# Nanobody variants against a Furfurilactobacillus cyclophilin-like fold protein

Target, a cyclophilin-like fold protein from Furfurilactobacillus (possibly one domain of it): MLIMLSDTLTGSANQQSSNSNIVVQIGRQRFKATLNDSVAARNLQRKLPMSVKFCNSPGFEEKIADLKQPLRISGMTAGGNPDVGSIAYWSPDQRLVFYWGNVGYYQGIHIIGHFDGNKFRKTVQHLGPKQTVTIRATK

Starting nanobody, numbered sequentially along the chain: EVQLVESGGGVVQPGGSLRLSCVASRISVSITIMAWYRQTPGNQRDWLATIKINGSTRYADSVKGRFTVSRDNAKNTVYLQMNSLRPEDTALYYCRDYMGKYWGQGTLVTVSS

Modelled complex:
Amino acid sequence: MLIMLSDTLTGSANQQSSNSNIVVQIGRQRFKATLNDSVAARNLQRKLPMSVKFCNSPGFEEKIADLKQPLRISGMTAGGNPDVGSIAYWSPDQRLVFYWGNVGYYQGIHIIGHFDGNKFRKTVQHLGPKQTVTIRATK
Amino acid sequence: EVQLVESGGGVVQPGGSLRLSCVASRISVSITIMAWYRQTPGNQRDWLATIKINGSTRYADSVKGRFTVSRDNAKNTVYLQMNSLRPEDTALYYCRDYMGKYWGQGTLVTVSS
């Protein structure tokens, strides 16, 4: 289990609504993504950088990783309808979710960001069990 | 916490049929996505079939046309109807809910003459 370093990305008082850019590294590949300005997305951003282990979800078009700590979801809708490339938080079990296909609306899913472009899809679809993914904020 | 109990396995001849049951507790099958898997000794679990909240279904190519997933919301149960069984369908069969983390004990299906 990798120790998550605290990040000092507390924004200035004037940046409450801006989206945040992140890099998702899978093996030797790096993929840009954008966190939205939801409370869960901002809570995740404050915990970057992080390393998490993803596992297979055969039969479902997403990949999941357990987080060490829950994200805040106050004020967010009860569920969401992710699309290809959505990054989401599964609140019942405190999991980070990468979607490589369409699953449909599901209560407990909170959309917190999206991969930029479509280069992520094949690599995310083929994430193996126990594969470590690192996530970092960009400046 | 969610509990899923598989049953209905047994010994059947090639060409035969079985219906497996997955009884859920602490979760309603009407509001979650459910799936069936199987495992042979020494191998990873293989996905077989998924039923979504709206009732739509998906199948692995190896079982498409032979297996049918369904549910009965009143009994909080998901079924796997397995037809035209072959010796290679011999395995331990599991159900699982969407985002489920742990596997149960499963139900054993043996297809032999």

Every structure and binding outcome here is computed, not measured.

## Variant 1: T32H + Y98L + K101R

With T32H + Y98L + K101R, the binder is predicted to hold the target less tightly. In the starting design, Tyr98 in CDR3 lies against the target's Phe60, Glu62, Val103 and Tyr106, and hydrogen-bonds to its Tyr99. Binder Thr32 grazes Tyr106, while binder Lys101 sits against the like-charged target Arg95. The variant has no reliable docking, so the responsible substitution cannot be identified. The start remains the working design.

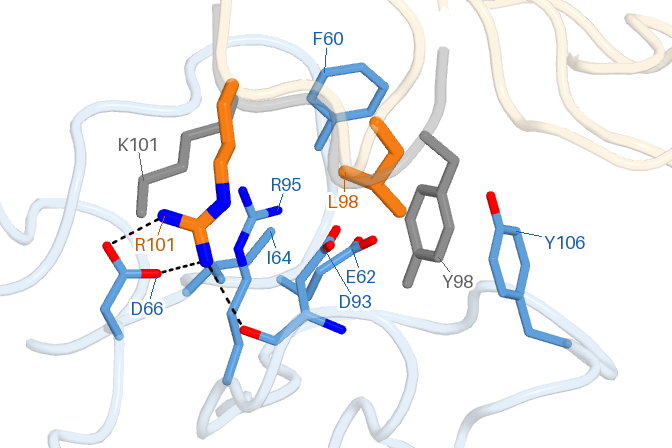
Y98L and K101R near target Phe60, Glu62, Arg95 and Tyr106, with old side chains gray, new ones orange and target residues blue. Dashes in these pictures mark polar contacts in a single prediction; the description keeps to bonds found in a majority of the models.

## Variant 2: I33W + D97F + Y98N

If I33W + D97F + Y98N is applied, predicted binding rises sharply. Ile33 in CDR1 touched target Phe60 and Tyr106. Trp33 spreads across Phe60, Glu61 and Val103, hydrogen-bonds to the Val103 backbone, and bonds to Tyr106 through its own main chain.

In CDR3, Asn98 gives up the tyrosine's contacts with target Val103 and Tyr99 but hydrogen-bonds to Glu62 and Tyr106. Phe97 brushes Phe60, where the aspartate had no lasting partner. Binder Thr32 and Met99 also settle against Tyr106 as Ile53 draws back. The new polar anchors plausibly help, though no substitution is isolated. All three enter the working design.

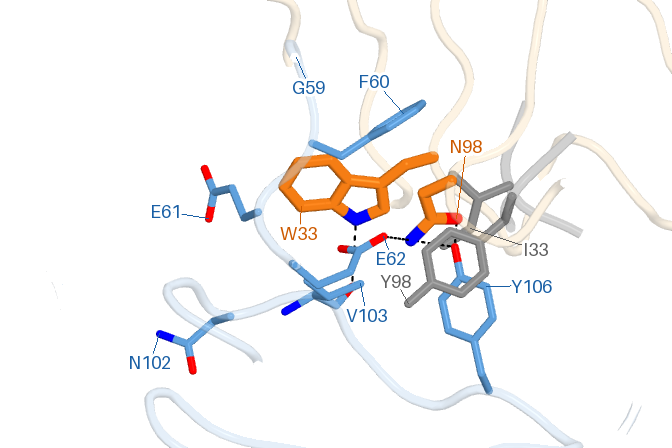
Y98N and I33W beside target Phe60, Glu61, Glu62, Val103 and Tyr106.

## Variant 3: N98I

The binder bearing N98I falls far short of the working design in predicted affinity. Isoleucine is close to asparagine in size, but its branched hydrocarbon cannot make the hydrogen bonds to target Glu62 and Tyr106. No dependable complex emerges, which suggests that this spot needs polarity despite the aromatic rings around it. Asn98 stays.

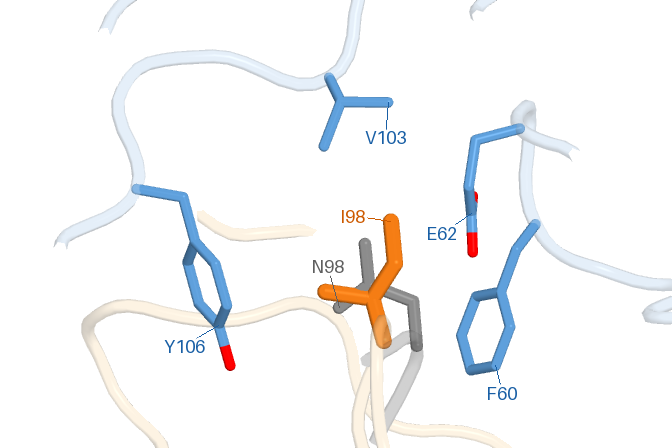
N98I among target Phe60, Glu62, Val103 and Tyr106.

## Variant 4: T50H + N98V

For T50H + N98V, the affinity prediction is a steep decline. Thr50 in CDR2 hydrogen-bonds to the backbone of target Gly59 and rests against Phe60, and histidine may be too bulky there. Valine, like isoleucine, removes the polar group at binder position 98, which could be enough alone. With the docking uncertain, the effects cannot be separated, and neither substitution is kept.

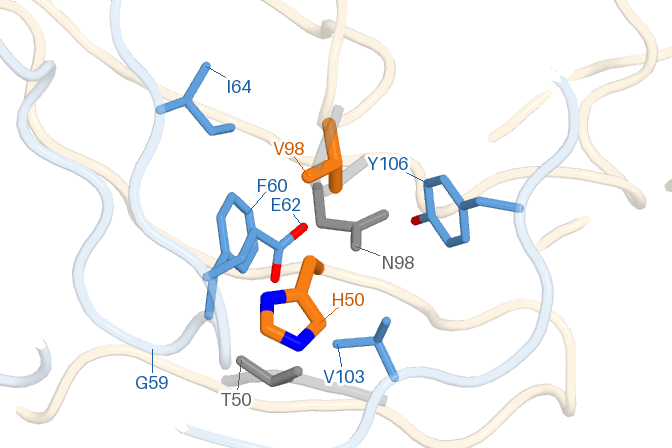
N98V and T50H near target Gly59, Phe60, Glu62 and Tyr106.

## Variant 5: W33K + T50N + N98H

With W33K + T50N + N98H, the binder is expected to bind far less tightly. Lysine removes the broad ring lying over target Phe60, Glu61 and Val103. Asparagine and histidine can both hydrogen-bond, but with different reach from the Thr50 and Asn98 they replace, so the bonds to target Gly59, Glu62 and Tyr106 may be hard to preserve. No trustworthy placement is found to check this against. The working design is unchanged.

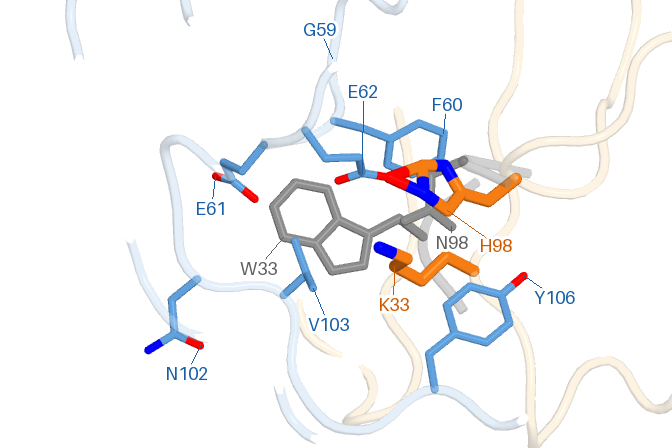
W33K and N98H near target Phe60, Glu61, Glu62, Val103 and Tyr106.

## Variant 6: I53G + R58V + F97L

Applying I53G + R58V + F97L sends predicted binding down sharply. Arg58 in CDR2 hydrogen-bonds to the target's Gly59 backbone and forms a salt bridge with Glu61, and valine does neither. Gly53 loses the isoleucine's light touch on target Val103, Gly104 and Tyr106, while Leu97 skims Phe60 much as phenylalanine did. Binder Trp33 and Asn98 also lose their bonds to Tyr106. The arginine is the most obvious suspect, though it is not tested alone. All three are dropped.

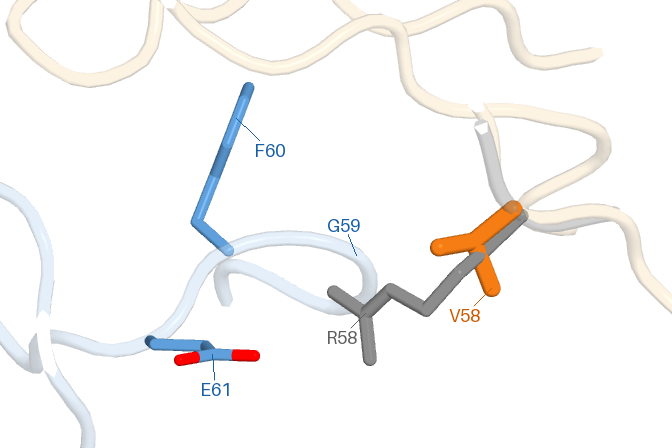
R58V beside target Gly59, Phe60 and Glu61.

## Variant 7: I31V + K101Q

The binder bearing I31V + K101Q is computed to do much worse than the working design. Val31 in CDR1 stays peripheral, grazing target Tyr105 as well as Tyr106. Lys101 lay against target Asp93 and Arg95, whereas Gln101 meets Cys55 and Arg95, and binder Gly100 loses its backbone bond to Arg95. Removing a positive charge near Asp93 may matter, but these modest shifts do not readily explain so large a drop. The pair is set aside.

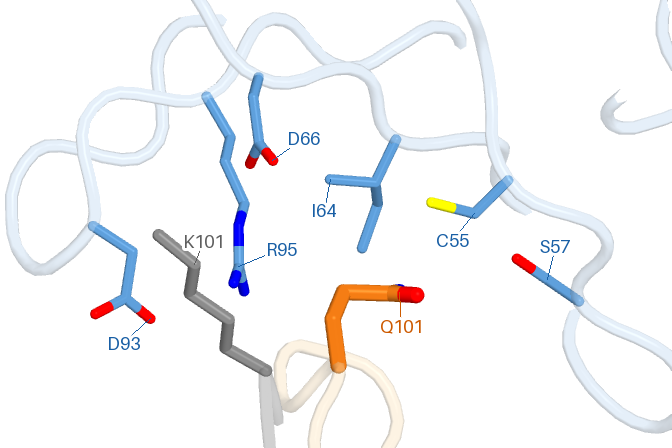
K101Q near target Cys55, Asp93 and Arg95.

## Variant 8: F97W

For F97W, the prediction is a clear improvement in affinity. Phe97 only skimmed target Phe60, whereas the larger indole lies against Trp90, on a target strand, and Tyr106, in a loop. Binder Ile53 also returns to Tyr106. The added aromatic packing seems to outweigh the loss of binder Gly100's bond to Arg95 and Lys101's contact with Asp93. Trp97 joins the working design.

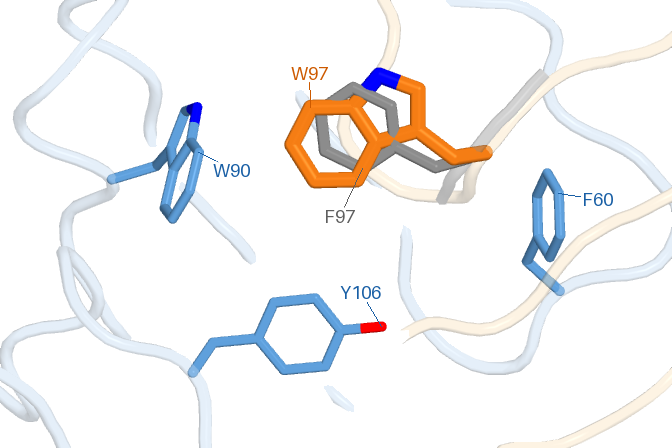
F97W with target Phe60, Trp90 and Tyr106.

## Variant 9: W33A

With W33A, the modelled binder holds the target far more weakly. Alanine still touches target Phe60, but the packing with Glu61 and Val103 is gone, as are the hydrogen bonds to Val103 and Tyr106. Binder Arg58 loses its salt bridge to Glu61 too. New contacts from binder Thr50, Ile53 and Lys101 do not compensate. This single substitution shows how much the predicted interface depends on Trp33, which is retained.

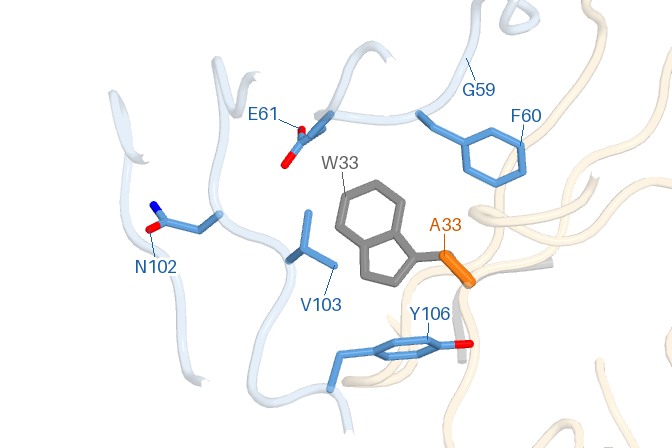
W33A near target Phe60, Glu61, Val103 and Tyr106.

## Variant 10: N98Y

If N98Y is applied, expected binding drops steeply. This restores the starting residue in place of the amide bonded to target Glu62 and Tyr106, yet the complex can no longer be modelled with confidence. Tyrosine was accommodated when binder positions 33 and 97 held isoleucine and aspartate. With tryptophans at both, there may be no room for another ring. The working design keeps Asn98.

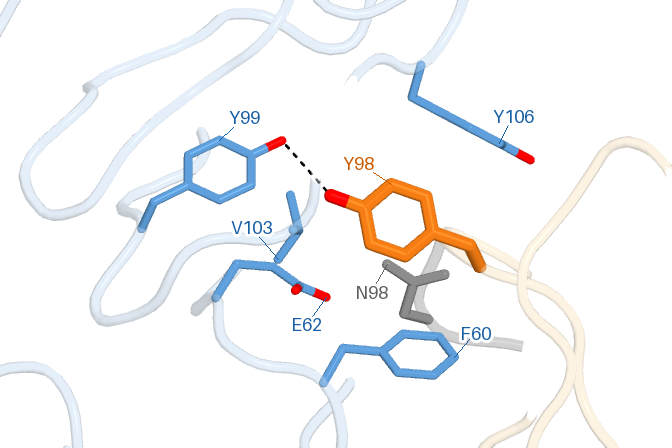
N98Y near target Phe60, Glu62, Tyr99, Val103 and Tyr106.

## Variant 11: G100I

The binder bearing G100I underperforms the working design in predicted binding. Both residues make only glancing contact with target Arg95, so the effect is probably indirect. Binder Thr32 and Trp33 lose interactions with Tyr106, and Thr50 leaves Phe60. In exchange, binder Tyr37 and Arg96 meet Phe60, and Trp97 bonds to Tyr106. Isoleucine may shift CDR3 enough to reseat the binder less favorably. Gly100 stays.

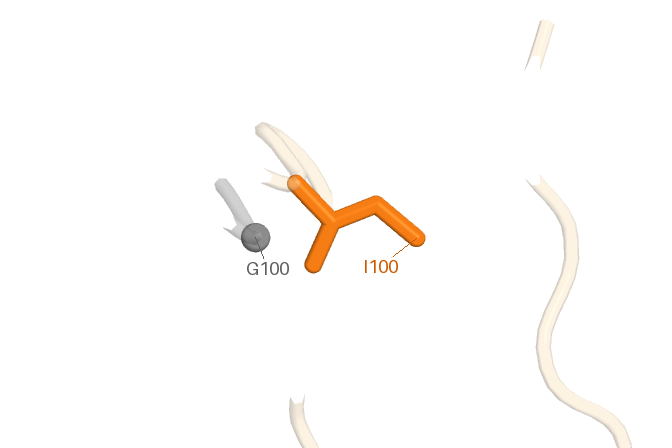
G100I, with no target residue close enough to be drawn.

## Variant 12: I53V + N98W

For I53V + N98W, computed affinity declines heavily. Valine shortens a CDR2 side chain that rests on target Tyr106, and tryptophan puts a very large ring where Asn98 bonded to Glu62 and Tyr106. The binder finds no convincing position on the target. Given the tyrosine result, crowding at position 98 is the likelier cause, although Val53 may contribute. Neither is carried forward.

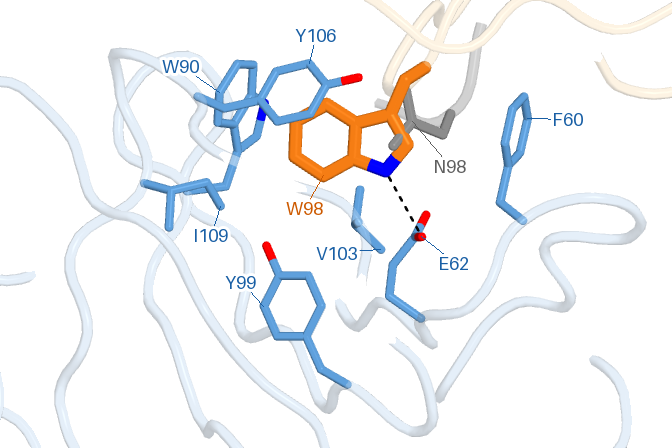
N98W near target Phe60, Glu62, Trp90 and Tyr106.

## Variant 13: N98D

With N98D, the binder is predicted to bind about as tightly as before. Aspartate has nearly the shape of asparagine, and it keeps the packing with target Phe60, Glu62 and Tyr106 and the hydrogen bond to Tyr106. It loses the bond to Glu62 and brings a like charge close to it, at little apparent cost. A compact polar group that reaches Tyr106 therefore seems to matter more than the Glu62 bond. With nothing gained, Asn98 remains.

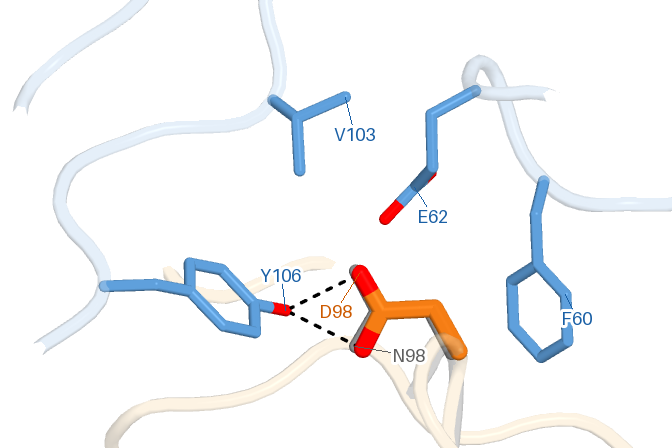
N98D among target Phe60, Glu62, Val103 and Tyr106.

## Variant 14: R96T + G100V

Applying R96T + G100V leaves predicted binding essentially flat. Thr96 in CDR3 sits against target Phe60, which the arginine only grazed, and Val100 makes a backbone bond to Arg95. Binder Arg58, Met99 and Lys101 gain interactions with target Pro58, Ile109 and Asp93, respectively, while Tyr37 loses its Pro58 bond and Thr50 its Phe60 contact. Gains and losses seem to cancel. Position 100 can thus take a branched side chain, at least alongside Thr96, but the working design stands.

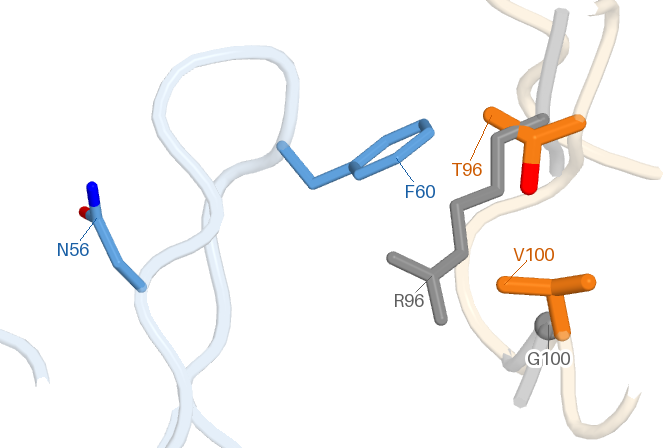
R96T and G100V with target Asn56 and Phe60.

## Variant 15: I31A + M34V

The binder bearing I31A + M34V is predicted to outperform the working design. Both CDR1 positions remain marginal: Ala31 brushes target Tyr105 as well as Tyr106, and Val34 brushes Phe60 as methionine did. The gains lie elsewhere, with binder Thr32 now hydrogen-bonding to Tyr106 and Gly100 recovering its backbone bond to Arg95. Smaller neighbors may let CDR1 settle better, though neither substitution can take the credit alone. Both enter the working design.

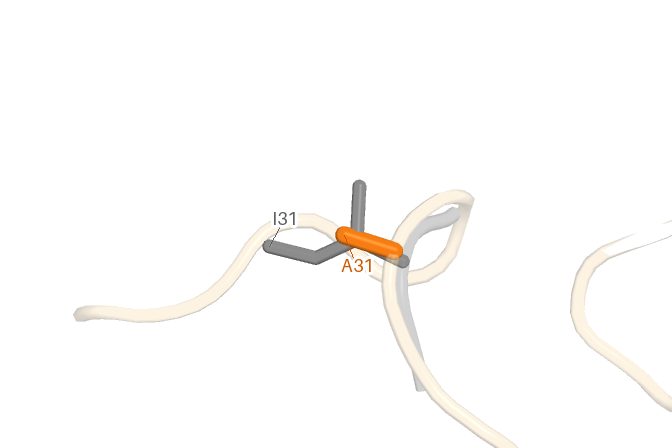
I31A, with no target residue near enough to be drawn.

## Variant 16: A31S + W33Y + G100T

For A31S + W33Y + G100T, the affinity prediction falls a long way. Tyr33 covers the same target residues as tryptophan, but its hydrogen bond goes to the backbone of Glu61 instead of Val103. Ser31 only grazes Tyr106, and Thr100 lacks the glycine's backbone bond to Arg95. Binder Thr32 loses its hold on Tyr106, and Thr50 its contact with Phe60. An aromatic ring at position 33 does not guarantee the fit, although the blame cannot be assigned to one substitution. None is kept.

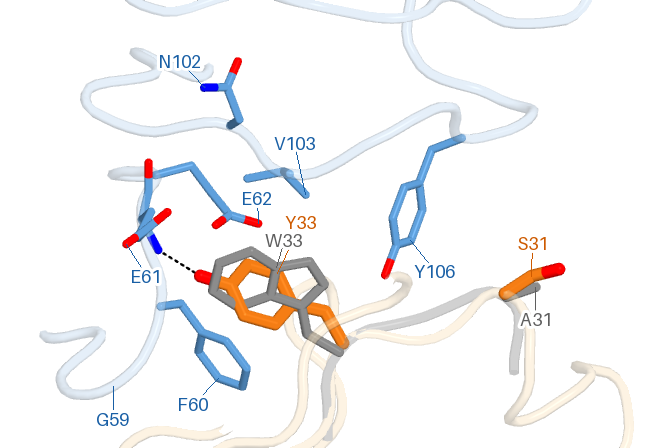
W33Y and A31S near target Phe60, Glu61, Val103 and Tyr106.

## What this target wants

The best design is variant 15. It differs from the start by I31A + I33W + M34V + D97W + Y98N, with a confidently modelled interface and far stronger predicted binding.

Final sequence: EVQLVESGGGVVQPGGSLRLSCVASRISVSATWVAWYRQTPGNQRDWLATIKINGSTRYADSVKGRFTVSRDNAKNTVYLQMNSLRPEDTALYYCRWNMGKYWGQGTLVTVSS

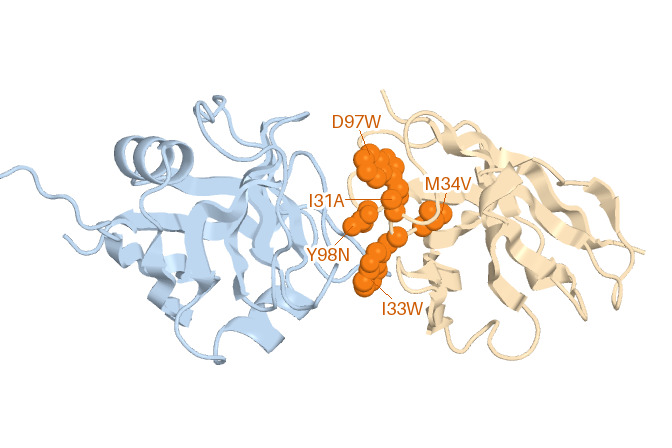
The final complex, with the target pale blue, the binder pale orange and side chains that differ from the start as orange spheres.

The predictions favor a binder that engages the target loops bearing Phe60 and Tyr106 with both broad rings and well-placed hydrogen bonds. Binder position 33 prefers tryptophan, covering Phe60, Glu61 and Val103 and bonding to the Val103 backbone. Position 97 prefers tryptophan to phenylalanine, reaching Trp90 and Tyr106. Position 98 wants a compact polar side chain, asparagine or aspartate, that can bond to Tyr106.

Supporting contacts look worth preserving, although they are not tested singly. Binder Tyr37, Trp47, Thr50 and Arg58 hold the target's Pro58–Phe60 stretch, and Lys52 and Arg58 form salt bridges with Glu61. Binder Thr32 and Ile53 meet Tyr106, and Met99 supplies hydrophobic packing against Ile64, Trp90 and Tyr106. Ala31 and Val34 are favored as a pair.

The predictions argue against hydrophobic or bulky residues at binder position 98, against shrinking Trp33, and against isoleucine at position 100. Replacing Thr50, Arg58 or Lys101 also looks risky, though that evidence comes only from combined substitutions.